Point mutations in a minibinder against a SAR202 methyltransferase domain protein

The surface covered by the binder is formed mainly by short helical stretches of the target and their adjoining loops, where leucines, prolines and aromatic rings lie among charged side chains. The target is a methyltransferase type 12 domain-containing protein from a SAR202 cluster bacterium, and the binder is a helical minibinder of 94 residues. All structures and outcomes here are computed predictions, plausible but untested by experiment.

Target sequence: MSQKTEQPLPTQALADALDPLRILAQLPLRPYQYLGDFRCGTGALTIPLAKHVFDGKVYATDESVSVREELEKNLSDTHLSNTIVYDQKEEDSTVDPDSLDGAVVALALSTTKTSKAAFLKRVAKLMKHGAWVAIIEWTKAESPDGPSMQKRLDEVEITEIGQQAGFRFAEKRNLSSHYYLVLLRK

Starting binder sequence: GGRRRRRRRGDDEEEEEEEEREERKYRERLEKETDEESLILRLYSVAFQIDVLLFNIQENGEISPYNERRLNDEIEFLKILLRRLEEAEKRRRR

Computed backbone of the complex, before any changes:
């Protein structure tokens, strides 16, 4: 049981540092979109996304069982009915290929234990042609939070990894001195 | 770089046409909604979208053509939802 970690989940730390509205304002959201939230944590971005795409859907997943269980509880507390929390093992039966309009990969790409290209290829399989993917990462500015500088990515590296997965670069947005967003398109 | 396009207008026109089709489908779906509770929940979503757009406009100090179109779209959704809610209330009071 990992519920007593000394460090907050990355997406919770992001939401504590930045108003989620500042993040969502950078996304090409429409109320009817179907979205993915890959390594979603306990819902710091999932919940605002679900409110934004009320007539669509959010598919949210995280590797940790206890994290997904807490997200389910948090969703229940908000009375949202358009979010599906799923185990990655059940992804193929939960999310149709080529079905998502957009996705958020927040603070997950630099810290994934799998191949980064493989991770984004998995995301791409689920996305419609022309769909957007927002990659949120730590800048290379010194800070007490985030992964070691060797693990941190810049926009060039993210663009190269995205190209291997079938994405193209669309734009980059600075969110703060410590976080940035790269928008990719399939 | 700024918002300079990487290619000519052909790609932009195709993407805009697809978005307009999706927008039209969504508007039609709102016109068909008759459940009062569902209409109210959709009003909360529209309010949240407008809040995000206004925050973005305030941050930029100006309204971009993209954000203006999105705000106008949300205002149209609001008008539809309010009309449908009024119709549902009248039906309930008979």
């Amino acid at each position: 049981m990992s519920q007593k970690t000394e460090q907050p989940l990355p997406t919770q730390a992001l939401a504590d540092a930045l108003d989620p509205l500042r993040i969502l304002a950078q996304l090409p959201l429409r109320p009817y979109q179907y979205l993915g939230d890959f390594r979603c944590g306990t819902g710091a971005l999932t919940i605002p996304l679900a409110k934004h795409v009320f007539d669509g859907k959010v598919y949210a997943t995280d590797e940790s069982v206890s994290v997904r269980e807490e997200l389910e509880k948090n969703l229940s507390d908000t009375h949202l009915s358009n979010t599906i929390v799923y185990d990655q093992k059940e992804e193929d039966s939960t999310v149709d290929p080529d079905s998502l309009d957009g996705a958020v990969v927040a603070l997950a790409l630099s810290t994934t234990k799998t191949s980064k290209a493989a991770f984004l290829k998995r995301v791409a399989k689920l996305m419609k042609h022309g769909a957007w993917v927002a990659i949120i990462e730590w800048t290379k500015a010194e800070s007490p939070d985030g992964p070691s500088m060797q693990k941190r990515l810049d926009e060039v590296e993210i663009t190269e990894i995205g190209q291997q997965a079938g994405f193209r670069f669309a734009e980059k947005r600075n969110l703060s001195s410590h976080y940035y967003l790269v928008l990719l398109r399939k | 770089g700024g918002r300079r396009r990487r290619r000519r207008r052909g790609d932009d026109e195709e993407e805009e046409e697809e978005e307009e089709r999706e927008e039209r489908k969504y508007r039609e779906r709102l016109e068909k909604e008759t459940d009062e509770e569902s209409l109210i929940l959709r009003l909360y979503s529209v309010a949240f979208q407008i809040d995000v757009l206004l925050f973005n406009i305030q941050e930029n100090g100006e309204i971009s053509p993209y954000n203006e179109r999105r705000l106008n779209d949300e205002i149209e959704f609001l008008k539809i939802l309010l009309r449908r809610l009024e119709e549902a209330e009248k039906r309930r009071r008979r």

Each mutant is made from the best design so far, initially the starting binder, and is compared with it. Mutations are always in the binder.

Phe48→Ile is predicted to be deleterious, though with some uncertainty. In the binder's second helix, Phe48 rests against the target's Leu21, Leu24, Lys51 and His52. The mutant cannot be placed reliably on the target, so its contacts are unknown. Isoleucine is hydrophobic too, but may be too short and branched to span these residues as a flat ring does.

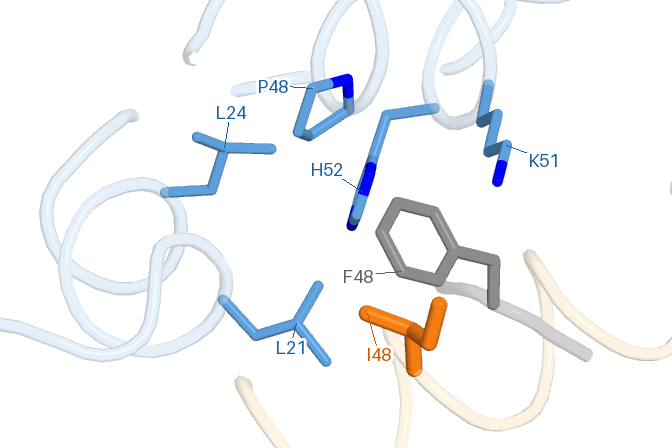
Phe48→Ile beside target Leu21, Leu24, Lys51 and His52, with the old side chain in gray, the new one in orange and target residues in blue. The close-ups each come from a single predicted structure, whose polar contacts are dashed; the text follows the consensus of the predictions, so the two can differ.

Asn56→Arg is predicted to be neutral. Asn56, further along the same helix, touches the target's Ala25 and hydrogen-bonds to its backbone. The arginine mutant has no dependable binding geometry, so contacts cannot explain the result, and asparagine stays.

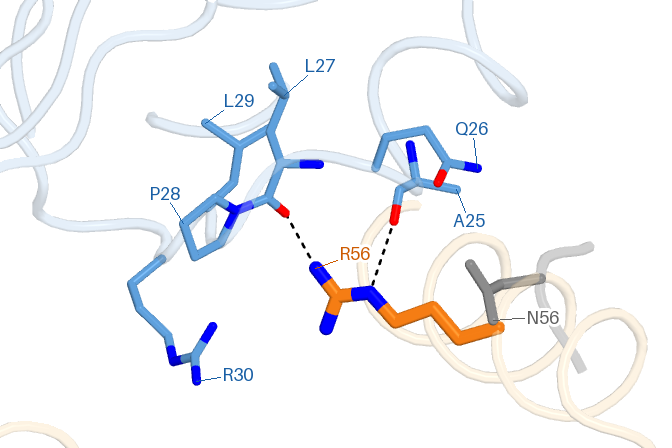
Asn56→Arg near target residues Ala25 to Arg30.

With Tyr26→Asn, the modelled interaction gets weaker. Tyr26, in the first helix, lies against the target's Pro31, Tyr32 and Asp55 and hydrogen-bonds to that aspartate. The mutant's position on the target is uncertain. Asparagine can form hydrogen bonds, but probably lacks the reach and broad surface to replace the ring.

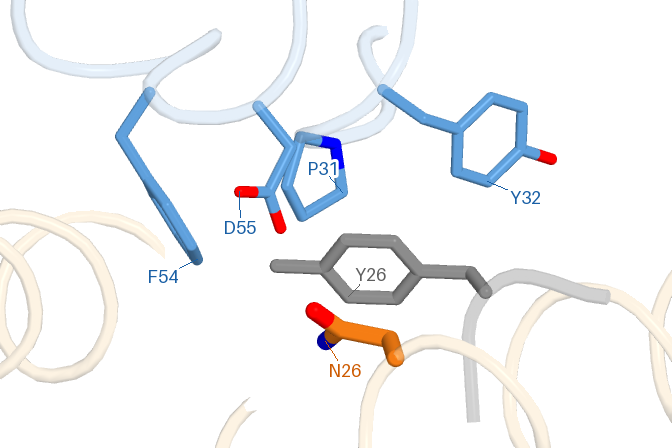
Tyr26→Asn with target Pro31, Tyr32, Phe54 and Asp55.

Glu23→Asp is predicted to be beneficial. Glu23, also in the first helix, only grazes the target's Arg30 and Tyr32, whereas aspartate forms a salt bridge with the former and a hydrogen bond with the latter. Elsewhere, binder Glu19 settles against target Arg30, binder Tyr66 meets target Pro28, and binder Arg70 bonds to the backbone of target Leu27. The charge is unchanged, so the shorter side chain seems to position it better. This mutant becomes the best design so far.

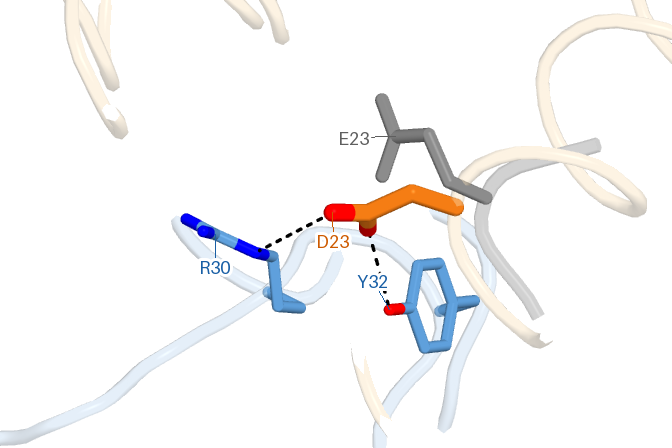
Glu23→Asp with target Arg30 and Tyr32.

Arg70→Glu makes the modelled interaction weaker. Arg70, in the third helix, sits close to the like-charged Arg30 of the target, so reversing its charge might seem attractive. Yet glutamate hardly reaches Arg30 and loses the hydrogen bond to the backbone of target Leu27, while binder Gln49 shifts its bond from the backbone of target His52 to the side chain. A long hydrogen-bond donor may matter more here than relief from repulsion.

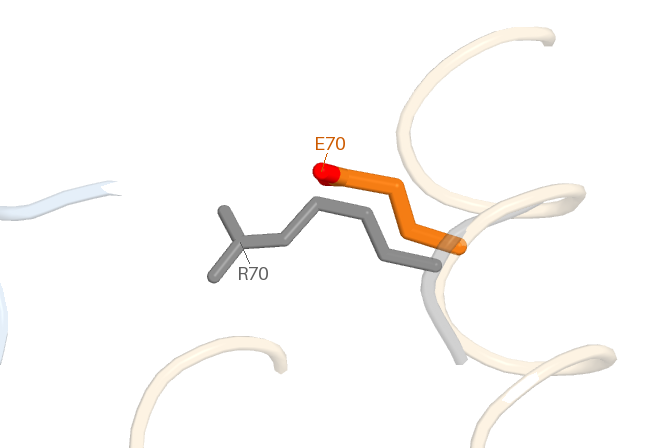
Arg70→Glu, with the old binder laid onto the new pose and no target residue near enough to draw.

The predicted effect of Phe55→Leu is neutral. Phe55, in the second helix, touches the target's Asp19, Leu21 and Arg22. Leucine keeps the contacts with Leu21 and Arg22, and binder Arg29 gains a hydrogen bond to the backbone of target Asp55. A smaller hydrophobic side chain apparently suffices, but the mutation is not carried forward.

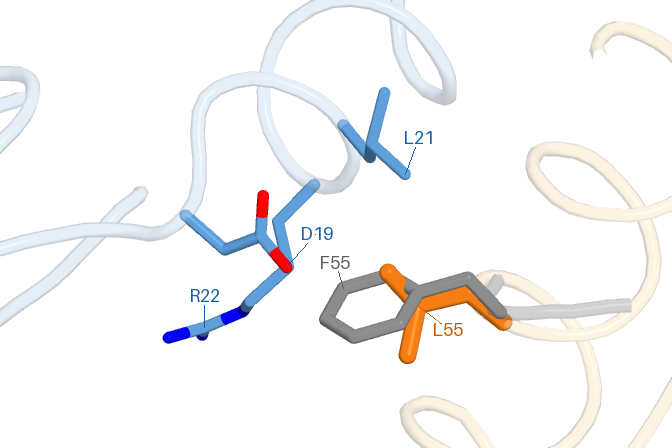
Phe55→Leu with target Asp19, Leu21 and Arg22.

Glu22→Tyr is predicted to be strongly deleterious. Glu22, in the first helix, leans on the target's Tyr32, and the mutant has no trustworthy placement. The bulky ring may crowd this loop, or the negative charge may be missed near target Arg30, but the contacts do not settle the cause.

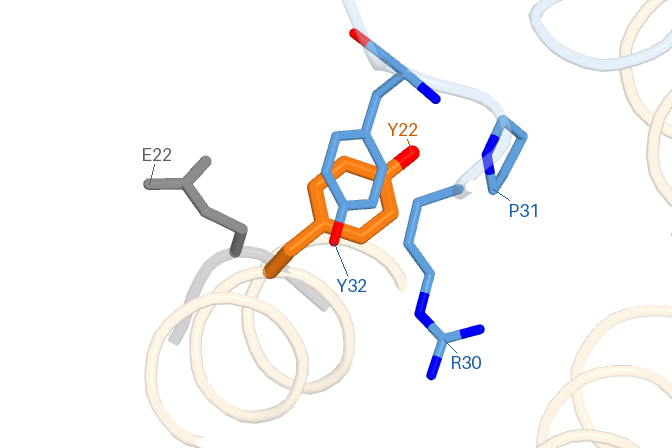
Glu22→Tyr, laid onto the earlier design's pose, with target Arg30, Pro31 and Tyr32.

After Arg42→Glu, the modelled interaction gets much weaker. From the second helix, Arg42 lies against the target's Phe54 and Asp55 and forms a salt bridge with the aspartate. No reliable complex emerges for the mutant. The likely reason is that an attractive pairing gives way to repulsion between carboxylates.

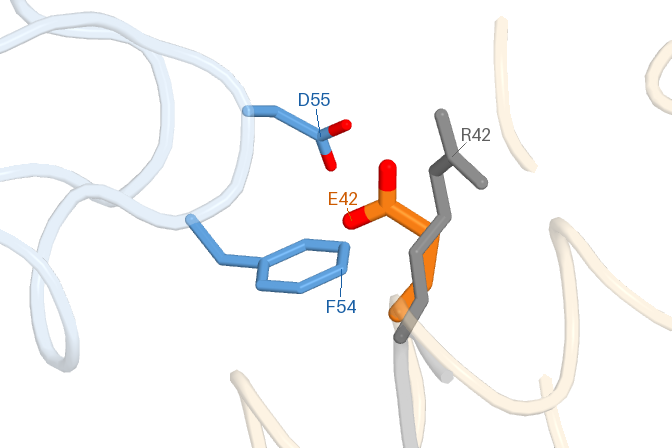
Arg42→Glu, laid onto the earlier design's pose, with target Phe54 and Asp55.

Tyr26→Gly is predicted to be highly deleterious. Glycine has no side chain to cover the target's Pro31 and Tyr32 or to bond with its Asp55, and it tends to destabilize helices. The mutant's placement is unresolved. Together with the asparagine mutant, this suggests that the size of the tyrosine ring matters.

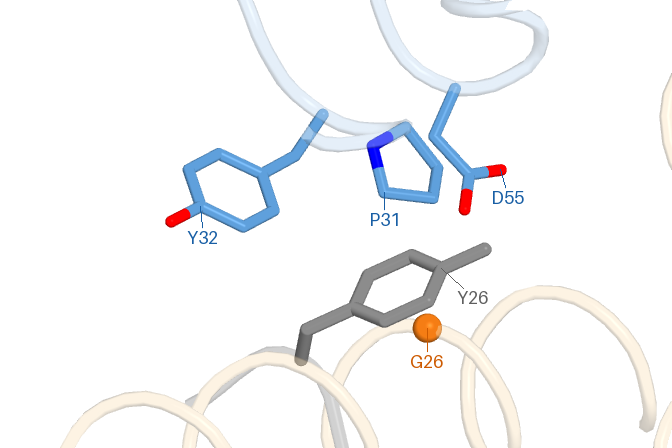
Tyr26→Gly with target Pro31, Tyr32 and Asp55.

Gln49→Glu gives a weaker modelled interaction. Gln49, in the middle of the second helix, touches the target's His52 and hydrogen-bonds to its backbone. Glutamate keeps the contact, bonds to the histidine side chain instead, and adds a salt bridge with target Arg30. These gains do not explain the outcome. One possibility is that they fail to offset the lost backbone bond, since a carboxylate cannot donate to a carbonyl.

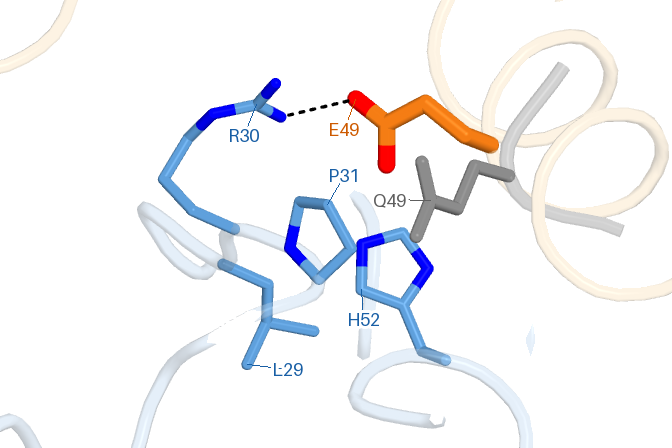
Gln49→Glu with target Leu29, Arg30, Pro31 and His52.

Arg4→Asp is predicted to be neutral. The position lies in a loop near the binder's amino terminus, where neither residue makes lasting contact with the target. That probably explains why a charge reversal matters so little, and arginine is retained.

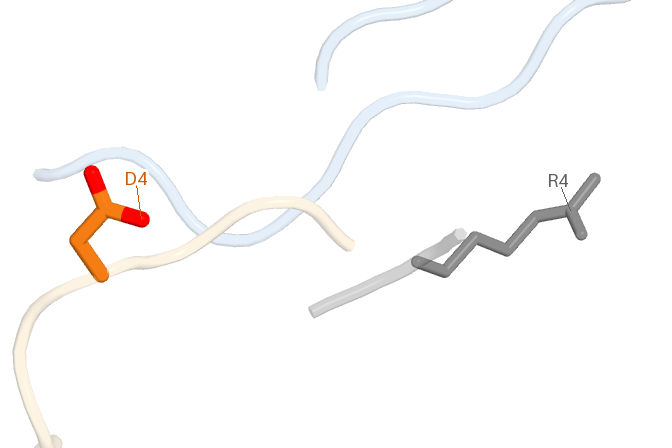
Arg4→Asp, with the old binder laid onto the new pose and no target residue within drawing range.

For Ser45→Phe, the prediction is deleterious. Ser45, in the second helix, sits against the target's Phe54. Phenylalanine touches both that residue and target Lys51, but binder Glu19 loses its contact and salt bridge with target Arg30, and binder Val52 parts from target Leu24. The large ring may act as a wedge, gaining local contact while prying other parts of the interface apart.

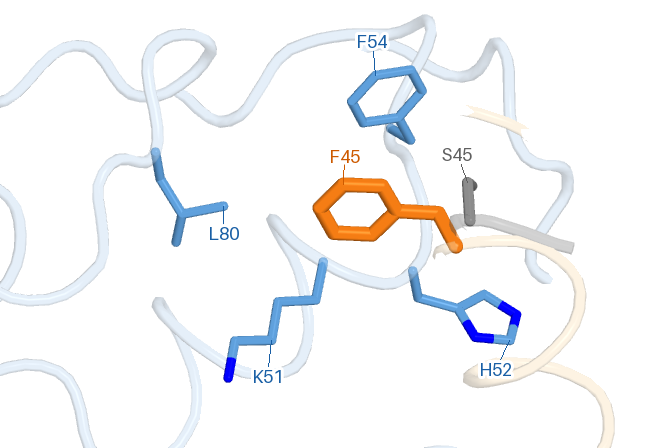
Ser45→Phe with target Lys51, His52, Phe54 and Leu80.

The modelled interaction gets weaker with Leu41→Gly. Leu41, a helical turn before Ser45, rests on the target's Phe54, which glycine scarcely contacts. Binder Ser45 and Gln49 gain hydrogen bonds to target His52, but binder Arg70 loses its bond to target Leu27, and binder Arg7 approaches the like-charged target Arg168. Lost hydrophobic cover for Phe54 is the simplest explanation, perhaps compounded by a more flexible helix.

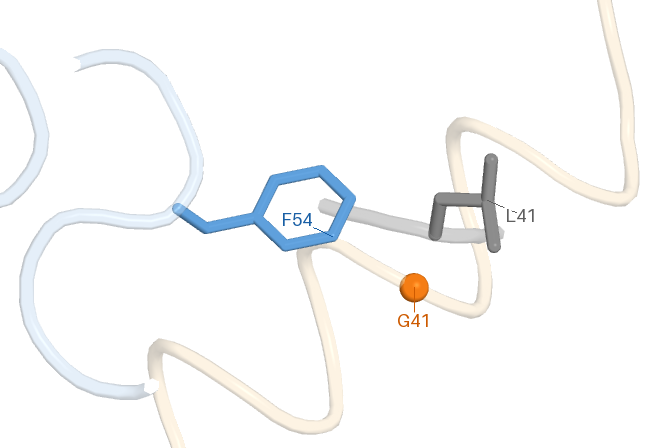
Leu41→Gly with target Phe54.

Arg29→Asn is predicted to be deleterious. Arg29, in the first helix, touches the target's Asp55 and forms a salt bridge with it, whereas asparagine makes no persistent contact. Binder Asn56 and Arg70 pick up backbone hydrogen bonds, but binder Phe77 leaves target Pro31. A short, uncharged side chain seems unable to serve the aspartate from this position.

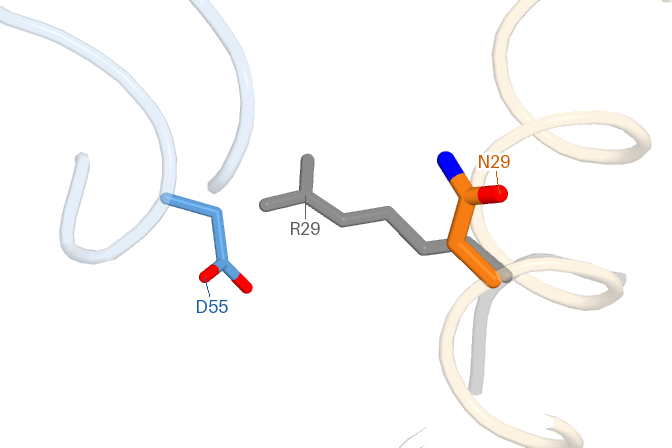
Arg29→Asn with target Asp55.

With Gln49→Arg, the modelled interaction gets much stronger. Glutamine touches the target's His52 and bonds to its backbone. Arginine lacks that bond in this model, but keeps the histidine contact and extends to target Pro31, while binder Arg29 gains a hydrogen bond to the backbone of target Asp55. The longer side chain probably helps by bridging separate stretches of the target. Given the glutamate result, positive charge may also suit the site. This mutant is the new best design so far.

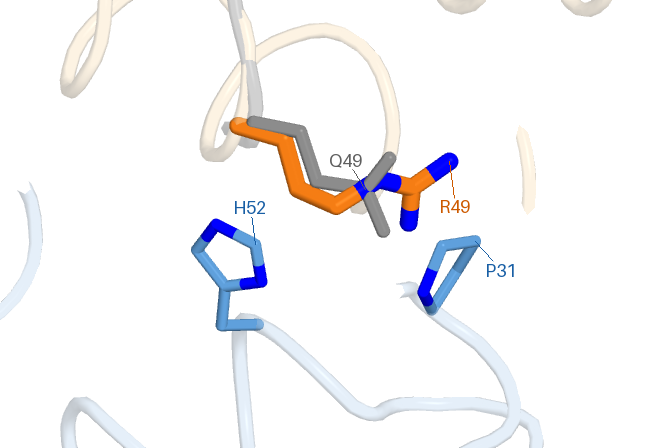
Gln49→Arg with target Pro31 and His52.

Ser45→Ala is predicted to be beneficial. In the best design so far, Ser45 touches the target's Phe54 and hydrogen-bonds to the backbone of its Lys51. Alanine gives up that bond but stays against Phe54, while binder Arg49 gains a bond to the backbone of target His52 and binder Arg70 comes to rest on target Arg30. Considered with the phenylalanine mutant, this suggests a tight space suited to a small, nonpolar, helix-favoring residue. The mutation is carried forward.

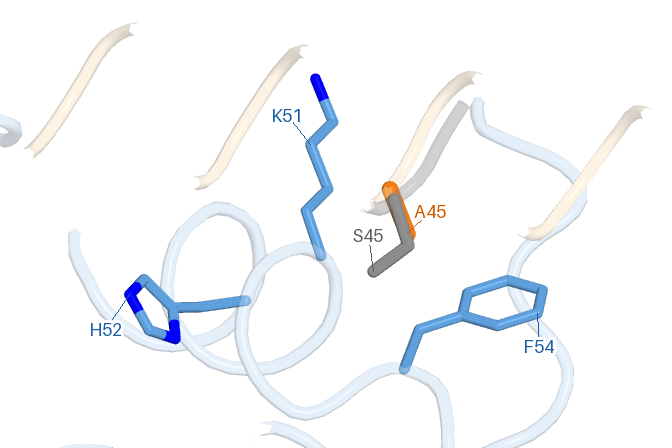
Ser45→Ala with target Lys51, His52 and Phe54.

Arg70→Lys is predicted to be neutral. Arg70 lies against the target's Arg30 despite their like charges. Lysine instead hydrogen-bonds to the backbone of target Leu29, and binder Glu19 gains contact with target Arg30. Either long, basic residue appears acceptable where glutamate is not, and arginine stays.

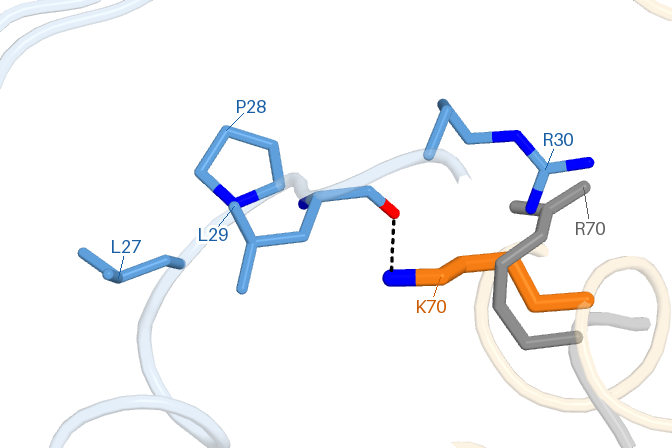
Arg70→Lys with target Leu27, Pro28, Leu29 and Arg30.

The best design overall carries Glu23→Asp, Gln49→Arg and Ser45→Ala. Its interface is modelled with confidence, and its predicted interaction is much stronger than that of the starting binder.

Final binder sequence: GGRRRRRRRGDDEEEEEEEEREDRKYRERLEKETDEESLILRLYAVAFRIDVLLFNIQENGEISPYNERRLNDEIEFLKILLRRLEEAEKRRRR

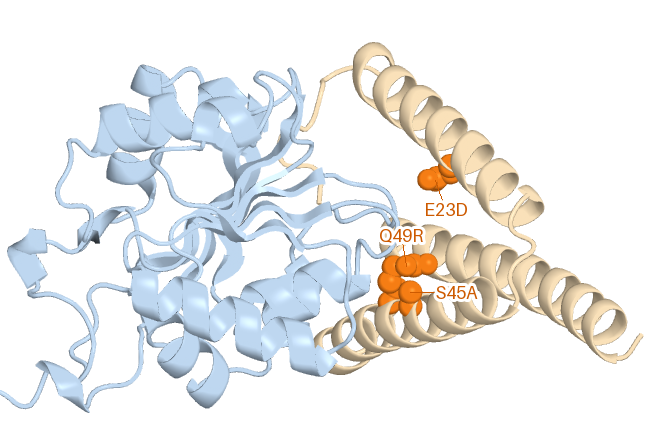
The final complex, with the target in pale blue, the binder in pale orange and side chains that differ from the start as orange spheres.

The predictions favor a binder whose second helix covers the target's nonpolar surface. The target's Phe54 is best served by a hydrophobic leucine at binder position 41 and a small alanine at 45. The patch around target Leu21, Leu24 and His52 probably prefers phenylalanine at 48, whereas leucine does as well as phenylalanine at 55. A long arginine at 49 spans target His52 and Pro31, and tyrosine at 26 covers target Pro31 and Tyr32.

Around these contacts, the favored charges are specific to each position. Arginines at binder positions 29 and 42 pair with target Asp55, aspartate at 23 engages target Arg30 and Tyr32, glutamate is preferred to tyrosine at 22, and either arginine or lysine suits 70. The predictions argue against bulk at 45, shortened side chains at 26, 29 and 41, and glutamate at 42, 49 or 70, even where the target's Arg30 seems to invite a negative charge.